Designing a nanobody against an actinomycete anti-sigma factor

The surface this nanobody covers on its target, an anti-sigma factor from Actinomycetota, is mostly helical, with some strand and loop, and mixes charged side chains with hydrophobic ones. All structures and binding effects here are computed estimates that only experiments could confirm.

Target sequence, possibly a single domain: MSIALHLPAKPEYAALARTLAATIAARCELSYDRVEDARLAIDEAFNQVVLNAPADAEIVCTFLEEVGALEFMVQSRTLLESGLPTNTFSWTVLSALADELRATNVDGILTVVARVQEQHNEAA

Starting nanobody: QVQLVESGGALVQPGGSLRLSCAASGFTFRTLSTRWYRQAPGKEREWVAGIKDRTGSISYEDSVKGRFTISRDDARNTVYLQMNSLKPEDTAVYYCAKLVRLSDGGLALYWGQGTQVTVSS

Computed backbone of the complex, before any changes:
């Protein structure tokens, strides 16, 4: 089951993405700490996507809820030539909070996908 | 008060090995990641290796893969960096850092004071 949120690519809309991510993470039966991890991870992903988006772009945030896990995708048109740089504080935050993290740039569309799960390695 | 104390830096010949330690104390915040960085003279500090505190998942910067190994001892609250096959370009001050979640929900990196590694003949 997925939920999509369509927003202008502007920083002031990050709060909506954070709030929805926290609500959905709680429904996935994530602990308080993992709900906070999910909220902070999408906040960082959203801000990085916004930072690299043209002024007139839209961001789509997609949430896939699972028992014990939340996967989210943040996507927009981008001015970047490749994915997000991995030598940044932003990448440090995302990689520490998410159990799985991927950023791709296909045809000028930046997509950040992250997964936050309650039990590491038990689903494998 | 929070503290990160690096140790083990030394002068070694090319091809040699060193083991760095990062002892952590006083962290009452939730810690997310422990990381090694290095800074050569005149260069920006660069990430070298990291371990996620919750899961133990490990990652390395490409130039050190296969030569450096990060590990931890949870009982001693210490993270290690084993450095093998050292090259002159590994010469730097090595810093330990912890990414933490603060009580207000924010994130911060805490840094140690660094330990000098010098690789020269």
């Amino acid at each position: 089951m997925s939920i999509a949120l369509h927003l202008p690519a502007k920083p002031e809309y990050a709060a909506l993405a954070r709030t929805l991510a926290a609500t959905i993470a709680a429904r996935c039966e994530l602990s308080y700490d993992r709900v906070e991890d999910a909220r902070l991870a999408i906040d960082e992903a959203f801000n990085q996507v916004v930072l690299n988006a043209p002024a007139d772009a839209e961001i789509v945030c997609t949430f896939l809820e699972e028992v014990g896990a939340l996967e989210f995708m943040v996507q927009s048109r981008t001015l970047l030539e490749s994915g997000l740089p991995t030598n940044t504080f932003s990448w440090t935050v995302l990689s520490a909070l998410a159990d799985e993290l991927r950023a791709t740039n296909v045809d000028g569309i930046l997509t950040v996908v992250a997964r936050v799960q309650e039990q590491h390695n038990e689903a494998a | 008060q929070v503290q990160l104390v690096e140790s083990g830096g030394a002068l070694v010949q090319p091809g040699g090995s060193l083991r760095l330690s990062c002892a952590a104390s006083g962290f009452t915040f939730r810690t997310l990641s422990t990381r090694w960085y290095r800074q050569a003279p005149g260069k920006e500090r660069e990430w070298v290796a990291g371990i996620k505190d919750r899961t133990g998942s490990i990652s390395y910067e490409d130039s050190v893969k296969g030569r450096f190994t990060i590990s931890r001892d949870d009982a001693r609250n210490t993270v290690y960096l084993q450095m093998n096959s050292l090259k002159p370009e590994d010469t730097a001050v090595y810093y330990c850092a912890k990414l933490v979640r603060l009580s207000d929900g924010g994130l911060a990196l805490y840094w140690g004071q660094g330990t000098q590694v010098t690789v020269s003949s």

Each candidate mutates the working design, the best nanobody so far. Mutated residues always belong to the binder, whose binding loops are CDR1, CDR2 and CDR3.

The first candidate has histidine in place of Arg30 in CDR1 and methionine in place of Gly105 in CDR3. Arg30 rests against target Asp33 and forms a salt bridge with Asp37, close to the like-charged Arg34. Gly105 only grazes target Leu40. Would binding suffer?

Result: Yes, binding is predicted to suffer. No reliable bound arrangement emerges, and the effects of the two mutations cannot be separated.

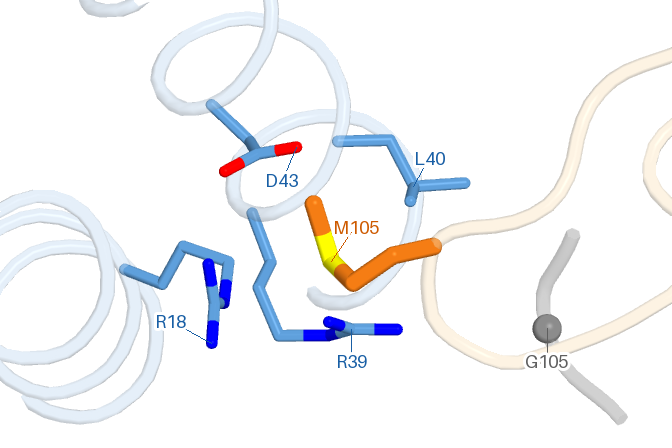
Methionine (orange) in place of Gly105 (gray), overlaid on the earlier pose, with target Arg18, Arg39, Leu40 and Asp43 in blue. Only one of the repeated predictions is pictured each time, with dashes for its possible hydrogen bonds; only those that persist from model to model count as bonds in the text.

Is a candidate with methionine in place of Arg30, the partner of target Asp33 and Asp37, a poorer binder than the working design?

Result: Yes, it is predicted to be poorer, and its placement is uncertain. Methionine is long but uncharged, so losing the salt bridge is a likely cause.

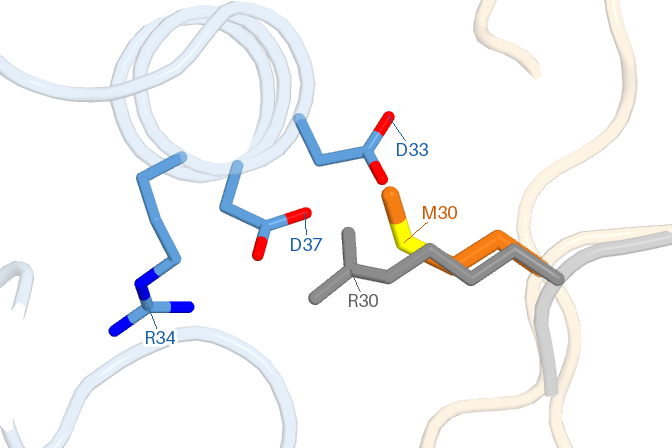
Methionine in place of Arg30, overlaid on the earlier pose near target Asp33, Arg34 and Asp37.

In CDR2, Arg54 lies near target Arg34, forms a salt bridge with Asp99 and hydrogen-bonds to the backbone of Gln117 and Glu118. Is lysine in place of Arg54 worthwhile?

Result: Probably not; binding is predicted to fall, with no dependable pose. Lysine keeps the charge but may be unable to span these partners as arginine's broad guanidinium group does.

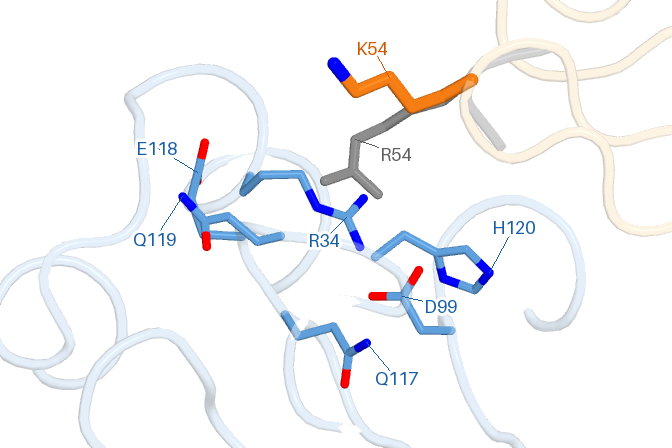
Lysine in place of Arg54, overlaid on the earlier pose near target Asp99, Gln117 and Glu118.

Does binding rise with lysine in place of Arg30, which meets target Asp33 and Asp37?

Result: No, predicted binding falls, and the complex is poorly defined. Positive charge alone seems insufficient here, so arginine's reach or shape probably matters too.

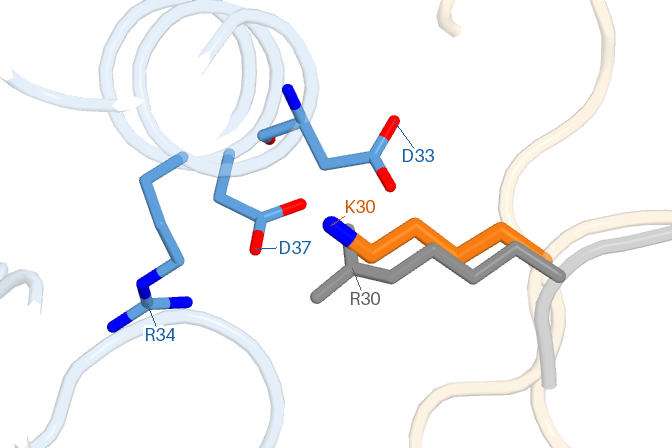
Lysine in place of Arg30, overlaid on the earlier pose near target Asp33, Arg34 and Asp37.

In CDR1, Arg35 lies against target Thr92 and hydrogen-bonds to it. Is it true that tyrosine in place of Arg35 would impair recognition?

Result: True, recognition is predicted to be impaired, with no trustworthy pose. A rigid ring may be unable to reproduce the flexible arginine's contact.

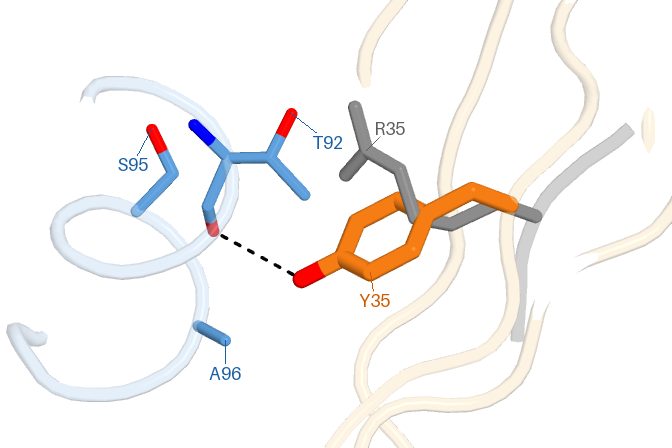
Tyrosine in place of Arg35, with target Thr92, Ser95 and Ala96.

With histidine in place of Arg54, which links to target Asp99 and the backbone of Gln117 and Glu118, would binding suffer?

Result: Yes, binding is expected to suffer, and the new contacts are unclear. Histidine is shorter and mostly neutral, so it probably cannot maintain those links.

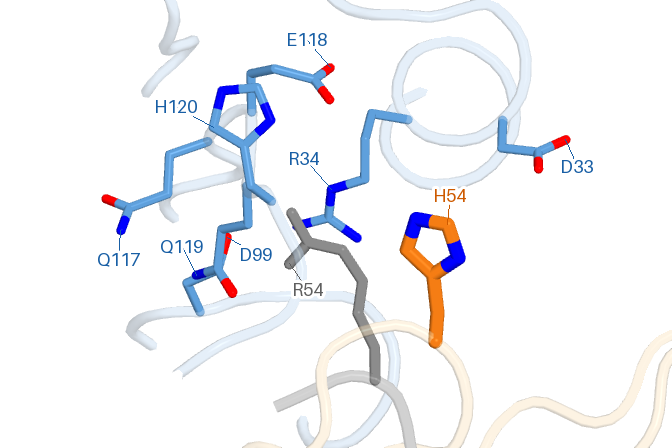
Histidine in place of Arg54, with target Arg34, Asp99, Gln117 and Glu118.

This candidate combines histidine in place of Arg30 with methionine in place of Leu107 in CDR3. Arg30 pairs with target Asp37, while Leu107 sits against target Leu40 and Val93. Is it a poorer binder?

Result: Yes, it is modelled as poorer, without a settled pose. Losing Arg30 could explain this, so methionine's own effect remains unknown.

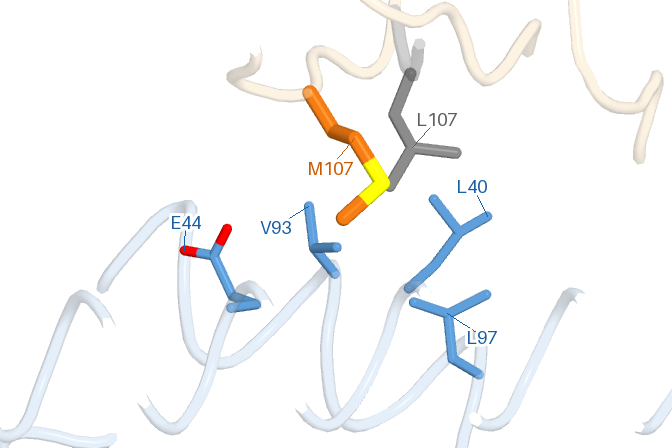
Methionine in place of Leu107, with target Leu40, Glu44, Val93 and Leu97.

Consider glutamine in place of Arg30 together with glutamate in place of Arg54. These arginines form salt bridges with target Asp37 and Asp99, respectively. Is the pair worth making?

Result: Probably not; computed binding falls, and the nanobody cannot be placed reliably. Neither new residue can form a salt bridge with aspartate, and glutamate may be repelled, though neither mutation is isolated.

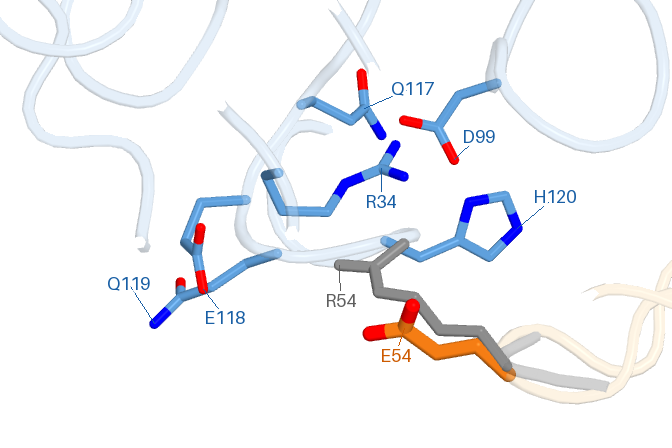
Glutamate in place of Arg54, overlaid on the earlier pose near target Arg34, Asp99 and Glu118.

Does binding rise with lysine in place of Arg35, the hydrogen-bond partner of target Thr92?

Result: No, it is predicted to fall, leaving the pose in doubt. Since tyrosine also fares worse, the site may need arginine's particular combination of length and hydrogen-bond geometry.

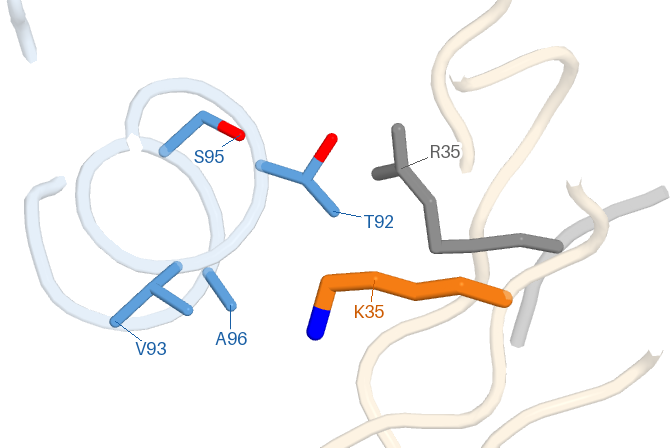
Lysine in place of Arg35, with target Thr92, Val93, Ser95 and Ala96.

In CDR1, Leu32 makes only glancing contact with target Asp37, Ala96 and Leu97. Is it true that asparagine in place of Leu32 would impair recognition?

Result: True, predicted recognition is impaired, and no clear pose emerges. Such light contacts do not explain the loss, although leucine might help shape the loop.

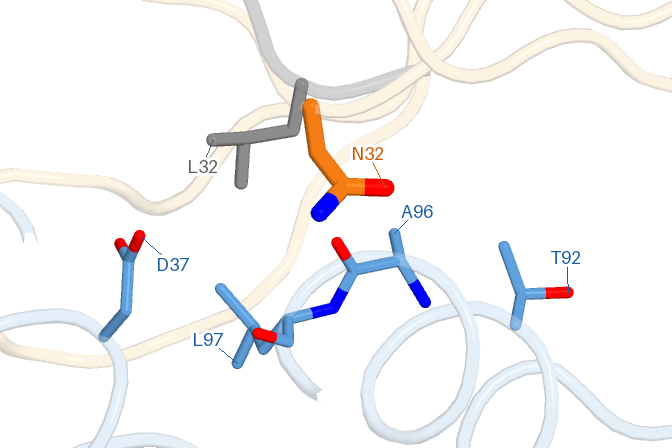
Asparagine in place of Leu32, overlaid on the earlier pose near target Asp37, Ala96 and Leu97.

The working design is still the starting nanobody. With isoleucine in place of Leu107, which touches target Leu40 and Val93, would binding suffer?

Result: No, binding is predicted to improve, and this becomes the working design. Ile107 stays against Val93 but no longer presses on Leu40. Branching nearer the backbone may fit this hydrophobic patch better or steady the loop; the contacts alone do not explain the gain.

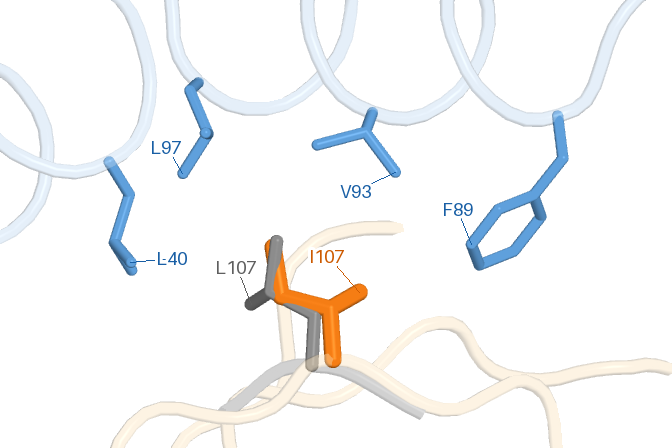
Isoleucine in place of Leu107, with target Leu40, Phe89, Val93 and Leu97.

Take leucine in place of Arg54 and methionine in place of Ile107. Arg54 now leans on target Arg34 and His120 while keeping its salt bridge and backbone hydrogen bonds, and Ile107 touches target Val93. Is this candidate a poorer binder?

Result: Yes, it is predicted to be far poorer, with no credible pose. Leucine cannot make arginine's polar contacts, though losing isoleucine may also contribute.

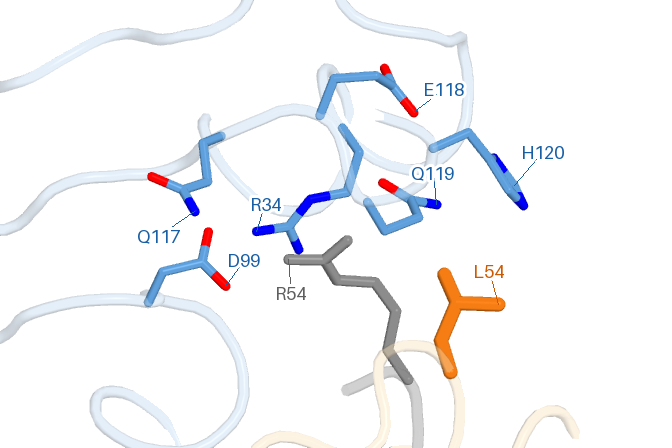
Leucine in place of Arg54, with target Arg34, Asp99, Glu118 and His120.

In CDR3, consider lysine in place of Arg101 and serine in place of Gly105. Arg101 hydrogen-bonds to the backbone of target Asp33, pairs with Asp37 and rests on Leu40, which Gly105 just brushes. Is the pair worth making?

Result: Probably, yes. A gain in binding is predicted, and both mutations are carried forward. Lys101 lies against target Glu36 and Leu40 and forms a salt bridge with Glu36, while Ser105 hydrogen-bonds to target Arg39. Binder Arg30 also no longer sits close to the like charge of target Arg34. Any of these changes may help, so neither mutation earns the credit alone.

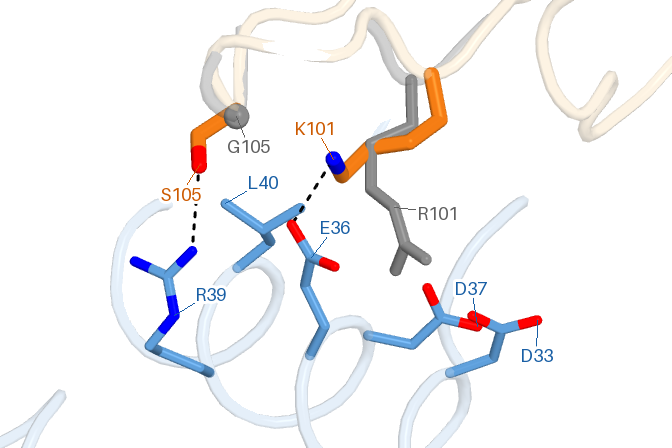
Lysine in place of Arg101 and serine in place of Gly105, with target Asp33, Glu36, Asp37, Arg39 and Leu40.

Does binding rise with aspartate in place of Arg30, which still touches target Asp33 and pairs with Asp37?

Result: No, predicted binding falls sharply. Asp30 finds no lasting contact, and the nanobody shifts. Binder Lys52 gains contact with target Ala96. Binder Arg54 trades target Asp99 for Asp37, losing its packing against Arg34 and its bond to the Glu118 backbone. Repulsion between Asp30 and the acidic patch plausibly drives this rearrangement.

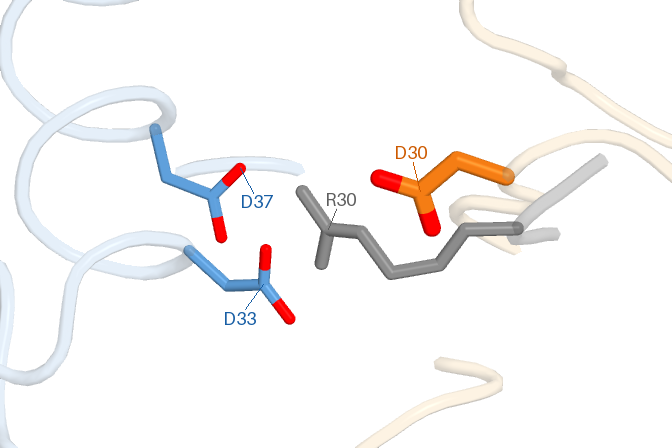
Aspartate in place of Arg30, with target Asp33 and Asp37.

Another candidate has serine in place of Arg30, beside target Asp33 and Asp37, and leucine in place of Ile107, beside target Val93. Is it true that recognition would be impaired?

Result: True, a large loss is predicted, and the pose is unresolved. Serine is short and uncharged, and leucine reverses an earlier gain, so both may contribute.

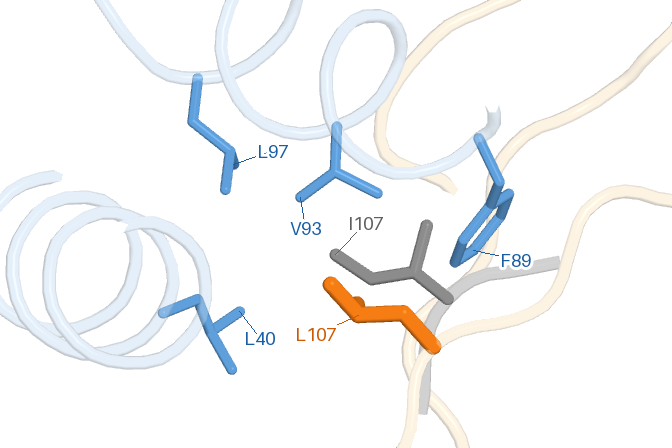
Leucine in place of Ile107, with target Leu40, Phe89, Val93 and Leu97.

In CDR3, Leu109 now only skims target Phe89. With glutamine in place of Leu109, would binding suffer?

Result: No, modelled binding improves, and the mutation joins the working design. Gln109 settles against Phe89, perhaps because its longer side chain and flat amide reach the ring more easily.

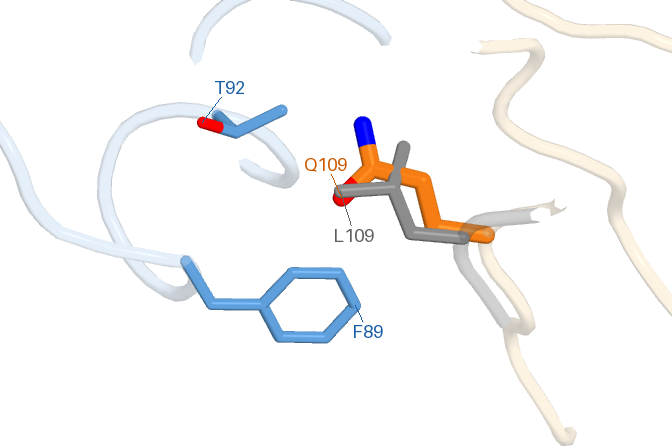
Glutamine in place of Leu109, with target Phe89 and Thr92.

Arg30 now rests against target Asp33 and forms salt bridges with both Asp33 and Asp37. In this setting, does lysine in place of Arg30 make a poorer binder?

Result: Yes, it is predicted to be poorer and is not kept. Lys30 retains the bridge to Asp37 but loses Asp33, while binder Lys101 gains a bridge to Asp37. Arginine's broader tip seems better at engaging both aspartates.

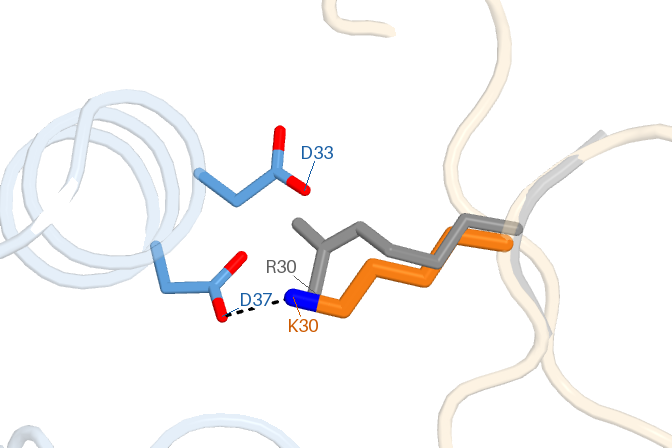
Lysine in place of Arg30, with target Asp33 and Asp37.

The best design overall carries Lys101, Ser105, Ile107 and Gln109, all in CDR3. It is predicted to bind far better than the starting nanobody, with a well-defined modelled interface.

Final nanobody: QVQLVESGGALVQPGGSLRLSCAASGFTFRTLSTRWYRQAPGKEREWVAGIKDRTGSISYEDSVKGRFTISRDDARNTVYLQMNSLKPEDTAVYYCAKLVKLSDSGIAQYWGQGTQVTVSS

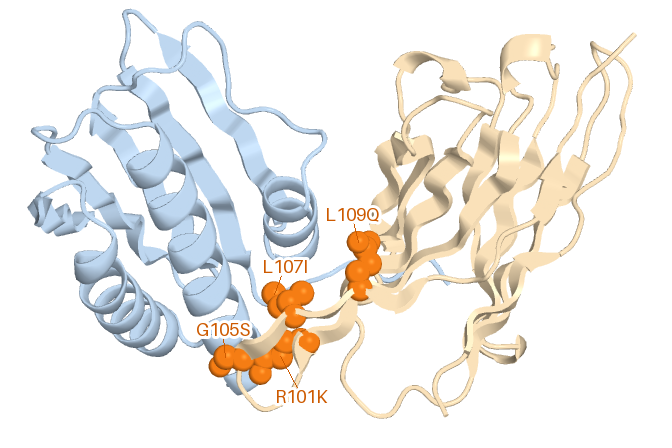
The final complex, with the target pale blue, the binder pale orange and side chains that differ from the start as orange spheres.

The predictions favor arginine at binder positions 30, 35 and 54. Arg30 engages target Asp33 and Asp37, Arg35 lies on target Thr92, and Arg54 links target Asp99 with the backbone of Gln117 and Glu118. Leucine is preferred over asparagine at binder position 32, against target Leu97. Other contacts go untested: binder Lys52 bonds to the backbone of target Ser95 and Ala98, binder Thr55 touches target His120, and binder Leu99 covers target Phe89, Thr92 and Val93.

In CDR3, the predictions favor lysine at 101 together with a small hydroxyl-bearing serine at 105, facing target Glu36 and Arg39. They also favor a branched, hydrophobic isoleucine at 107 against target Val93, and glutamine at 109 against target Phe89. They argue against replacing the arginines at 30, 35 or 54, even with lysine, and especially against an acidic side chain at position 30, opposite the target's aspartates.